# Designing a nanobody against a DUF1801 protein

Target, a DUF1801 domain-containing protein from an Actinomycetes bacterium: MTVIDDFLVGVKEPQRSVLLELRKVILEFIPDAEECISYNLPCFKVDGKGIAGFDAYKNHNSYFPFSGHVFQELTSELEGYTFTKGSLHFSKDECLPRDLVKRLIEVRLAQAF

Starting nanobody: QVQLVESGGGLVQAGGSLRLACIASGRIRILYAVAWFRQAPGKEREFVAAIRLSGGSTYYGESVKGRFTISRDNAKNTVYLQMNRLKPEDTAVYFCAADLMVRDNYDEPSYYPFWGQGTQVTVSS

Predicted starting complex, target first:
């Protein structure tokens, strides 16, 4: 049980299962990441830097790359998604594709280190 | 920041052996994999071998499989490439590279944000 497991107990289905899957996918790529809660949202840190995070909202989920410059590197892969510089929206019912999560983490890590 | 330094290159007769070392320093705790690539004059970089730093899984390019062995010594922060039964076509600059995440495969140079400067291996006939 981690702090993110505790956070997700309070999230309703189907979003709880979707975000649990996203957590699993993130940890497949960065298994030693520190899980924490930062400003009331789940966060995955590597060597003190936020690399990935997510939260549940009433009508969607959001992915946070903790950098305003990640999504601009991925515009073709993000076709069809709604996003700001710091937040990528995705379905309450379906996790982000594994290859997209890989790319989000890859770009963020290259910028951070 | 991570620094990678290769050593062990040189001139060797066909059929001979060399052992390359890649020594990592700096923020090495963030590394998940180390790989060797090689580049002959006028050619693109070719994947040689990779090792995951957790679990020790190894991967090899087809042209070196069975002849080369990648291994590591965590106590010295060093990854080795043992090259046996060397051929003239193995002549190249050999680069080590390091990756920051777990992947399904390791054979693309674009996966690697950190690179050494390279060491020359020359195999004479």
């Amino acid at each position: 049980m981690t702090v993110i497991d505790d956070f997700l107990v309070g999230v309703k289905e189907p979003q709880r299962s979707v975000l649990l899957e996203l957590r699993k996918v993130i940890l497949e790529f960065i298994p030693d990441a520190e899980e924490c809660i930062s400003y009331n949202l789940p966060c995955f840190k590597v060597d003190g830097k936020g690399i990935a995070g997510f939260d549940a909202y009433k009508n969607h989920n959001s992915y946070f790359p903790f950098s305003g410059h990640v999504f601009q590197e991925l515009t073709s892969e993000l076709e069809g998604y709604t996003f700001t510089k710091g937040s990528l929206h995705f379905s309450k019912d379906e996790c982000l594709p594994r290859d997209l999560v890989k790319r989000l983490i890859e770009v963020r890590l290259a910028q951070a280190f | 920041q991570v620094q990678l330094v290769e050593s062990g290159g040189g001139l060797v007769q066909a059929g001979g052996s060399l052992r390359l070392a890649c020594i990592a320093s700096g923020r090495i705790r963030i590394l998940y994999a180390v790989a060797w690539f090689r580049q002959a004059p006028g050619k693109e970089r070719e994947f040689v071998a990779a090792i995951r730093l957790s679990g020790g899984s190894t991967y090899y390019g087809e042209s070196v499989k069975g002849r080369f062995t990648i291994s590591r010594d965590n106590a010295k922060n060093t990854v080795y490439l043992q090259m046996n039964r060397l051929k003239p076509e193995d002549t190249a600059v050999y680069f080590c590279a390091a990756d920051l995440m777990v992947r399904d495969n390791y054979d693309e140079p674009s996966y690697y944000p950190f690179w050494g400067q390279g060491t020359q291996v020359t195999v004479s006939s």

The target site combines helical residues (including Phe29, Arg98, Glu106 and Leu109) with loop residues (including Pro31, Asp32, Asp47 and Phe113). The nanobody meets it through its CDR1 and CDR3 loops. Numbering is sequential along each chain.

All structures and effects here come from comparing computed predictions, not from measurements. Each candidate is judged against the parent sequence, the best design so far, and every replacement is in the binder.

## Candidate 1

What do p.Ile30Leu in CDR1 and p.Phe114Tyr in CDR3 do? Computed binding goes down sharply. Both original residues rest against target Phe113, and binder Ile30 also meets target Asp47. Altered branching or an added hydroxyl may spoil that fit, but no reliable pose emerges.

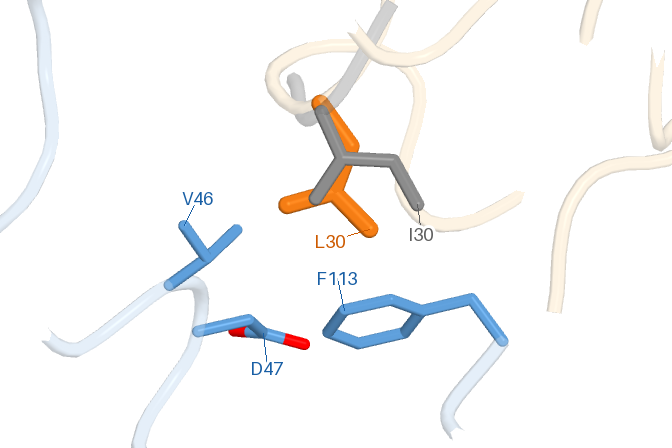
Position 30 in p.Ile30Leu (old side chain gray, new orange) is shown with target Val46, Asp47 and Phe113 (blue). Dashes in these pictures mark polar contacts in a single prediction; only those that persist from model to model count as bonds in the text.

## Candidate 2

How do p.Val102Ala and p.Tyr111Met in CDR3 fare? The predicted effect is negative. Binder Val102 contacts target Phe29 and Pro31, with a backbone hydrogen bond to Phe29, while binder Tyr111 only grazes target Glu106. Alanine offers less packing surface, though the new arrangement is uncertain.

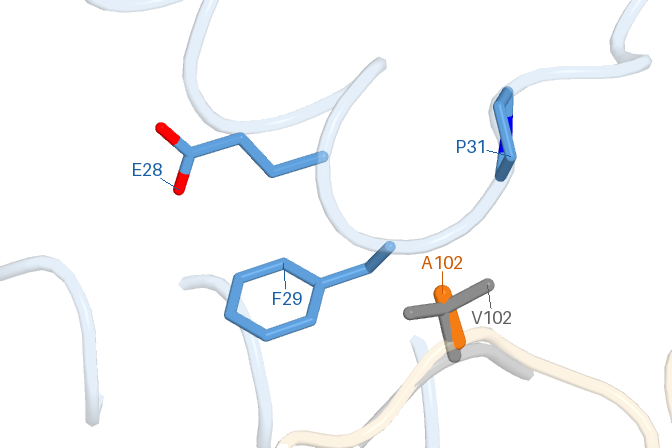
Shown is p.Val102Ala with target Glu28, Phe29 and Pro31.

## Candidate 3

What follows from p.Tyr32Leu in CDR1? It is predicted to stabilize the complex and joins the parent sequence. Tyrosine lies against target Ile30, Pro31 and Asp32, hydrogen-bonding to the Asp32 backbone, whereas leucine only brushes this region.

Elsewhere, binder Arg27 gains a hydrogen bond to the target Asp47 backbone and binder Arg29 settles against Asp47, although binder Arg103 loses its packing with target Glu106. The smaller side chain may let CDR1 seat better.

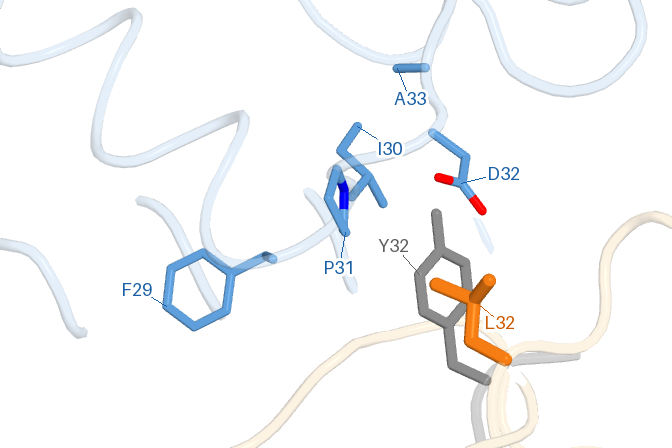
Target residues Phe29 to Ala33 accompany p.Tyr32Leu.

## Candidate 4

What about p.Leu32Asp with p.Tyr111Arg? The candidate is far less likely to bind, by the model, and its placement is unclear. Both original residues touch the target only lightly. The new aspartate could repel target Asp32, but the arginine may also contribute.

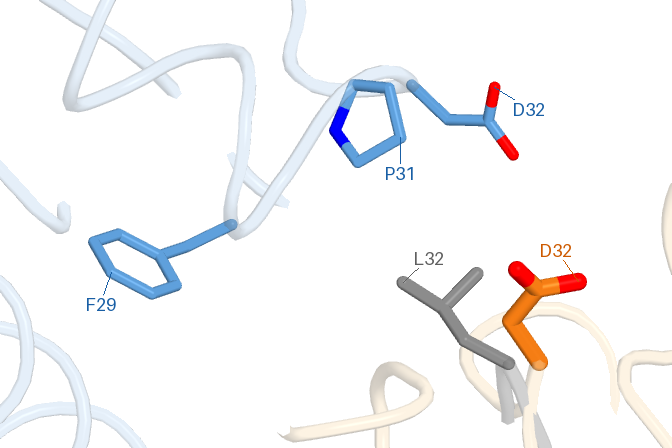
Overlaid on the parent pose, p.Leu32Asp appears with target Phe29, Pro31 and Asp32.

## Candidate 5

What happens with p.Arg27Ser and p.Arg29Tyr in CDR1? They are predicted to destabilize the complex greatly. Both arginines form salt bridges with target Asp47, which neutral side chains cannot supply. No dependable pose remains.

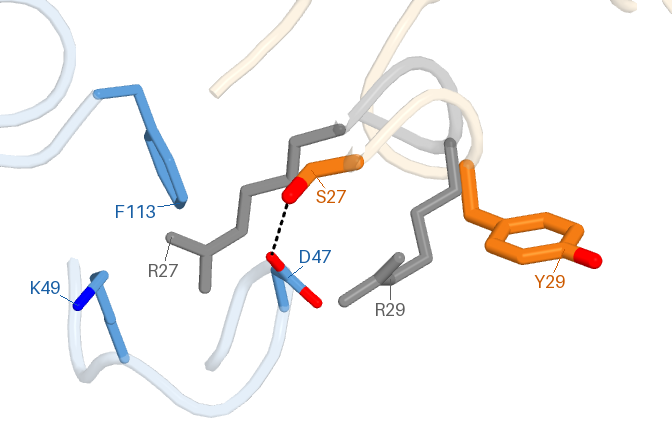
Both p.Arg27Ser and p.Arg29Tyr appear with target Asp47, Lys49 and Phe113.

## Candidate 6

How does p.Ile28Thr in CDR1 combine with p.Met101Ile in CDR3? Computed binding goes down steeply, leaving the pose unresolved. Binder Ile28 has no lasting contact, but binder Met101 nestles among target Phe29, Lys102, Ile105, Glu106 and Leu109. Branched isoleucine may lack methionine's flexible reach.

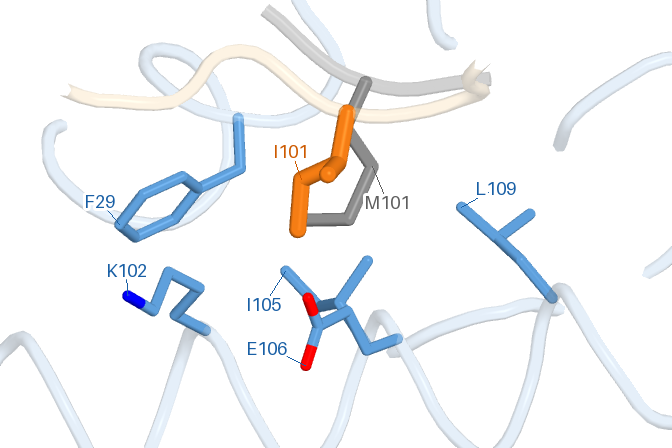
Target Phe29, Lys102, Ile105, Glu106 and Leu109 frame p.Met101Ile.

## Candidate 7

What comes of p.Arg29Asn and p.Tyr111Trp? The predicted effect is strongly negative. Asparagine cannot keep the salt bridge to target Asp47, and tryptophan adds bulk near target Glu106. Without a trustworthy pose, either could be responsible.

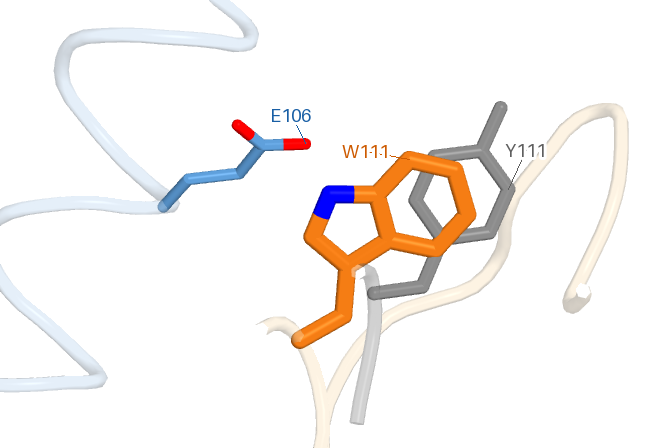
Here p.Tyr111Trp appears with target Glu106.

## Candidate 8

What do p.Asn105Thr and p.Pro113Phe in CDR3 bring? This candidate is more likely to bind, by the model, and becomes the parent sequence. Neither original residue contacts the target steadily, nor does the threonine. The new binder Phe113 lies against target Leu109 and Ala110, and binder Arg103 again packs against target Glu106. Added hydrophobic contact is a plausible reason, though the replacements are not tested separately.

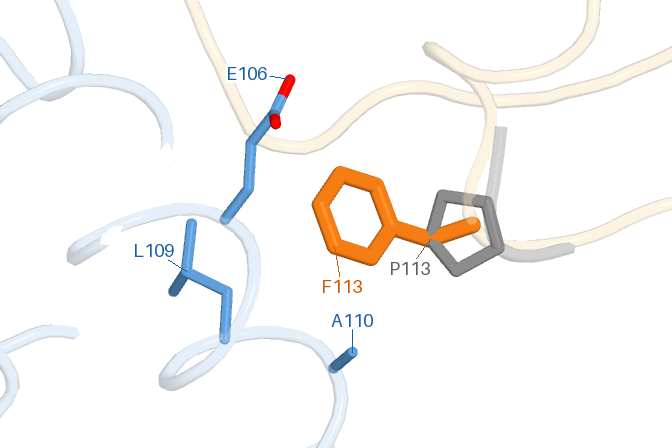
Shown is p.Pro113Phe with target Glu106, Leu109 and Ala110.

## Candidate 9

How do p.Arg27Trp and p.Met101Arg fare? Computed binding goes down heavily, and the binder cannot be placed reliably. Tryptophan removes a charge partner for target Asp47, while arginine brings charge to methionine's partly hydrophobic niche near target Lys102. Both could be costly.

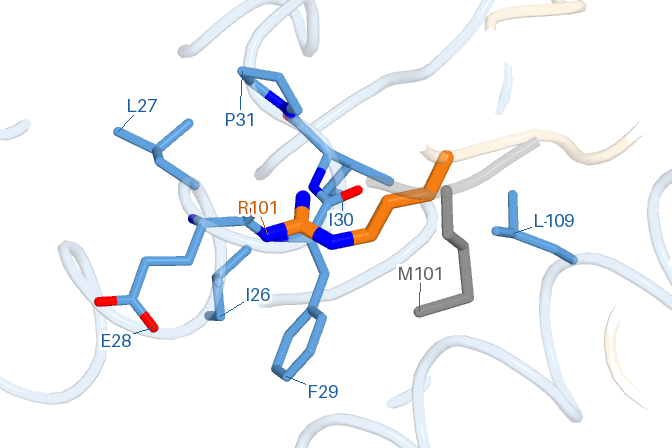
Overlaid on the parent pose, p.Met101Arg appears with target Ile26 to Pro31 and Leu109.

## Candidate 10

What does p.Arg27Phe do alone? It is predicted to destabilize the complex severely. Phenylalanine still touches target Asp47 but loses the salt bridge and the contact with target Phe113.

CDR3 changes too: binder Met101 and Arg103 lose packing against target Lys102 and Glu106, respectively, and binder Asp104 loses its salt bridge to target Arg98. Arg27 thus seems to anchor the wider interface, despite the like charge of nearby target Lys49.

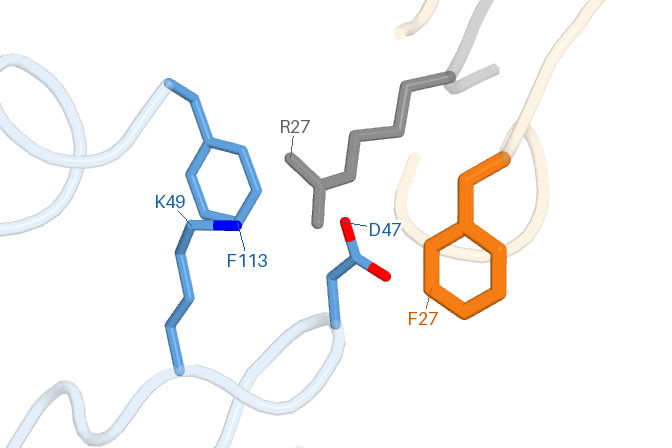
Target Asp47, Lys49 and Phe113 accompany p.Arg27Phe.

## Candidate 11

What about p.Arg27Ile with p.Phe114Pro? The pair is much less likely to bind, by the model, and yields no clear pose. Isoleucine cannot pair electrostatically with target Asp47, and proline removes an aromatic partner of target Phe113 while constraining the backbone.

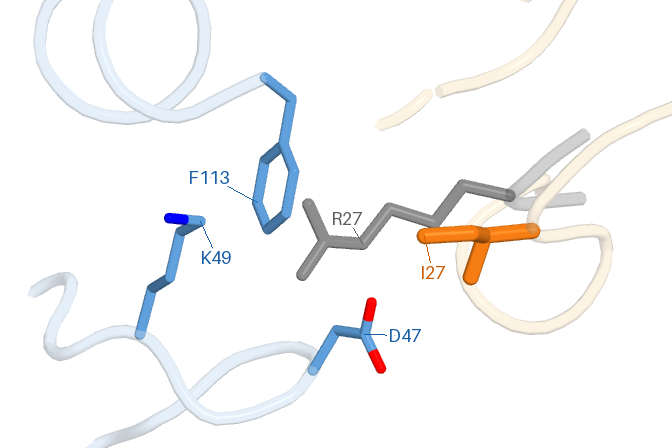
Overlaid on the parent pose, p.Arg27Ile appears with target Asp47, Lys49 and Phe113.

## Candidate 12

What follows from p.Arg27Tyr and p.Ile30Trp? The predicted effect is large and negative. Both original residues lie against target Asp47 and Phe113. The rings remove a charge and may crowd this spot, although the resulting geometry is uncertain.

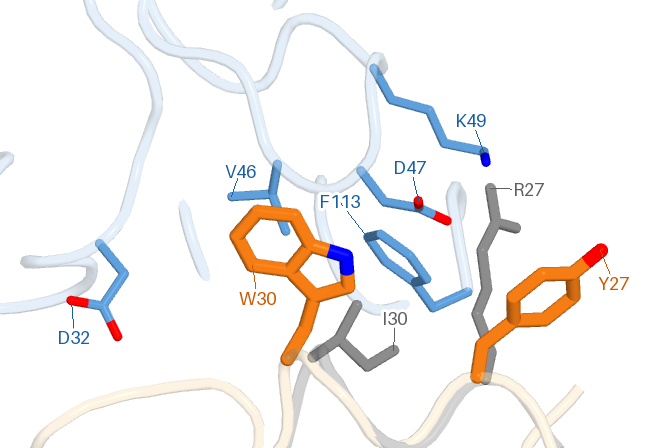
Both p.Ile30Trp and p.Arg27Tyr appear with target Asp32, Val46, Asp47, Lys49 and Phe113.

## Candidate 13

How does p.Arg27Val combine with p.Val102Met? Computed binding goes down sharply, with no convincing pose. Position 27 again loses its salt bridge to target Asp47, which may suffice to explain the result. Methionine might also fit less well than compact valine beside target Pro31.

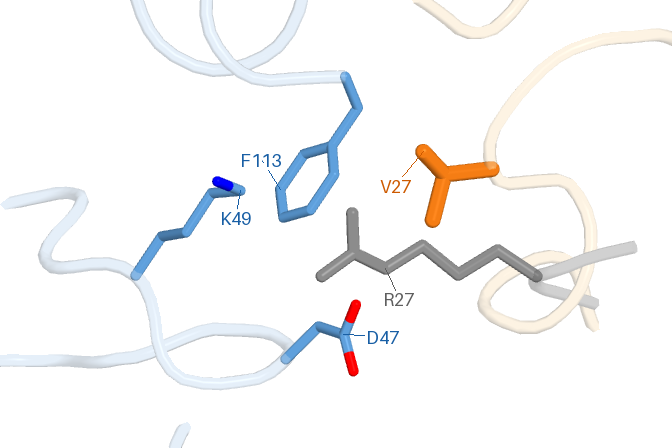
Here p.Arg27Val appears with target Asp47, Lys49 and Phe113.

## Candidate 14

What do p.Leu32Arg and p.Phe113Val do? They are predicted to destabilize the complex substantially. Arginine gains a salt bridge with target Asp32, but valine touches target Phe113 instead of Leu109 and Ala110. Binder Arg27 also loses contact with target Phe113, and binder Arg29 its salt bridge to target Asp47. The new charge pair apparently cannot offset these losses.

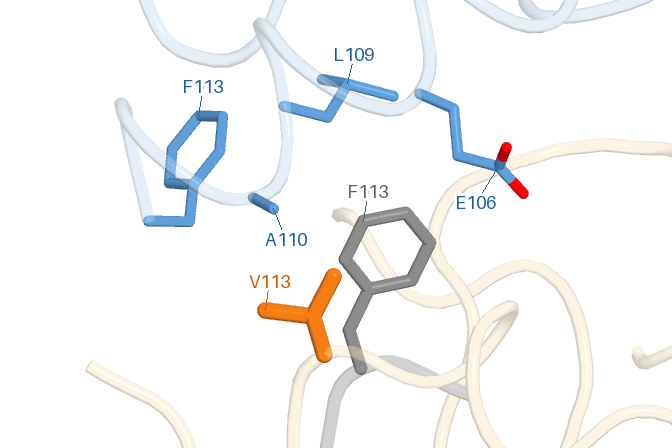
Shown is p.Phe113Val with target Glu106, Leu109, Ala110 and Phe113.

## Candidate 15

What happens with p.Leu100Val and p.Phe113Tyr in CDR3? Binding is far less likely, by the model, and the pose is ill defined. Shorter valine may not reach target Leu109 and Phe113 as leucine does. Tyrosine adds a polar hydroxyl to the ring that meets target Leu109 and Ala110.

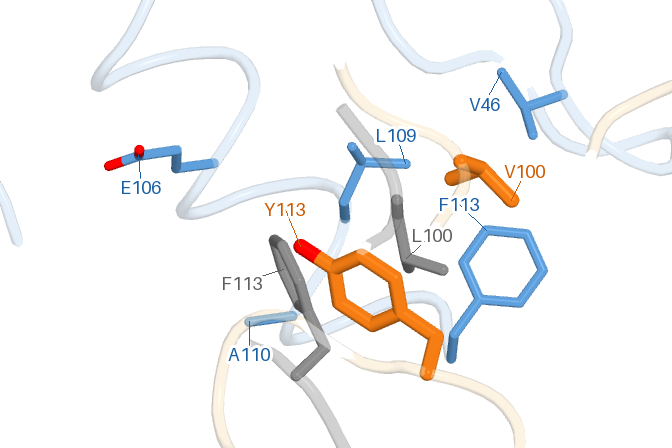
Both p.Leu100Val and p.Phe113Tyr appear with target Val46, Glu106, Leu109, Ala110 and Phe113.

## Candidate 16

How do p.Leu100Val and p.Arg103Asp fare? The predicted effect is heavily negative. Besides the shortening at position 100, aspartate turns the salt bridge with target Glu106 into a possible repulsion. No credible pose is available to confirm this.

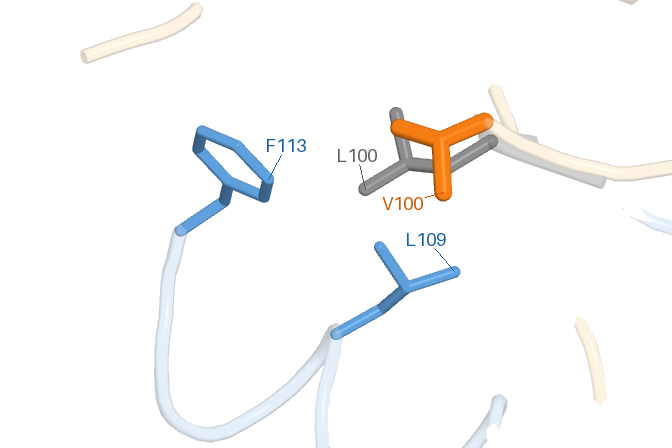
Overlaid on the parent pose, p.Leu100Val appears with target Leu109 and Phe113.

## Candidate 17

What comes of p.Ile30His with p.Asp104Trp in CDR3? Computed binding goes down greatly, leaving the placement in doubt. Histidine puts a polar ring where isoleucine meets target Asp47 and Phe113, and tryptophan cannot keep the salt bridge to target Arg98. Either may matter.

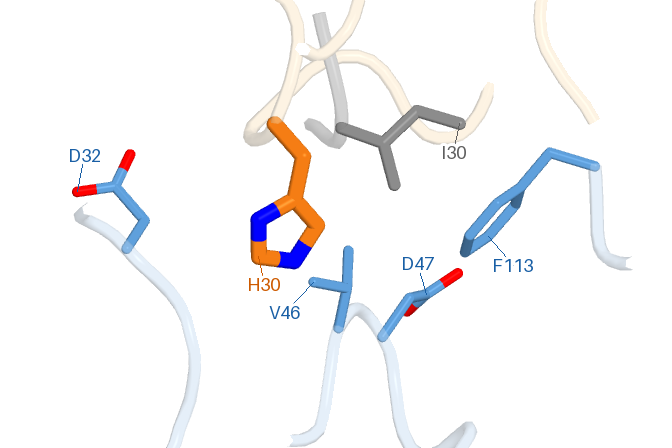
Target Asp32, Val46, Asp47 and Phe113 accompany p.Ile30His.

## Candidate 18

What do p.Leu100Met and p.Glu108Arg in CDR3 bring? They are predicted to stabilize the complex, and both are kept. Methionine retains leucine's contacts with target Leu109 and Phe113, and binder Phe113 now also meets target Glu106. Position 108 makes no persistent contact before or after. Flexible packing or added positive charge might help, but the contacts do not settle which.

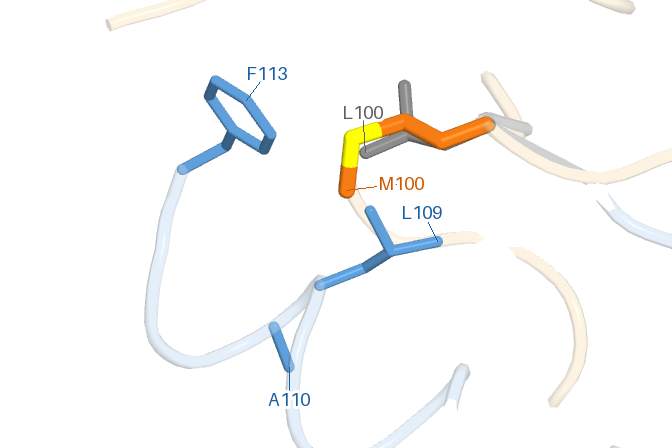
Shown is p.Leu100Met with target Leu109, Ala110 and Phe113.

## What this target wants from a binder

The best design is candidate 18: QVQLVESGGGLVQAGGSLRLACIASGRIRILLAVAWFRQAPGKEREFVAAIRLSGGSTYYGESVKGRFTISRDNAKNTVYLQMNRLKPEDTAVYFCAADMMVRDTYDRPSYYFFWGQGTQVTVSS

It carries p.Tyr32Leu, p.Leu100Met, p.Asn105Thr, p.Glu108Arg and p.Pro113Phe. By the model, it is far more likely to bind than the starting nanobody, and its interface is confidently predicted.

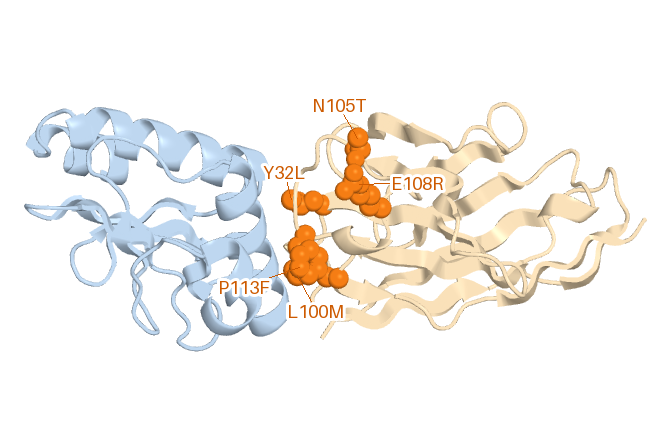
The final complex shows the target in pale blue, the binder in pale orange and the changed side chains as orange spheres.

The predictions favor matched charges: binder Arg27 and Arg29 at target Asp47, binder Arg103 at target Glu106, and binder Asp104 at target Arg98. Evidence is clearest for Arg27, the only one replaced alone.

They also favor well-fitted hydrophobic side chains. Binder Ile30, Met100 and Phe114 gather around target Phe113, while flexible Met101 and aromatic Phe113 of the binder cover the helix bearing target Leu109. Compact binder Val102 fits beside target Pro31 and hydrogen-bonds to the target Phe29 backbone. At binder position 32, leucine is preferred to tyrosine.

The predictions discourage removing those charges, shortening binder residues 100, 102 or 113, adding charge at 32 or 101, and placing bulky rings at 27 or 30. Most of these warnings rest on paired replacements, so individual blame remains uncertain.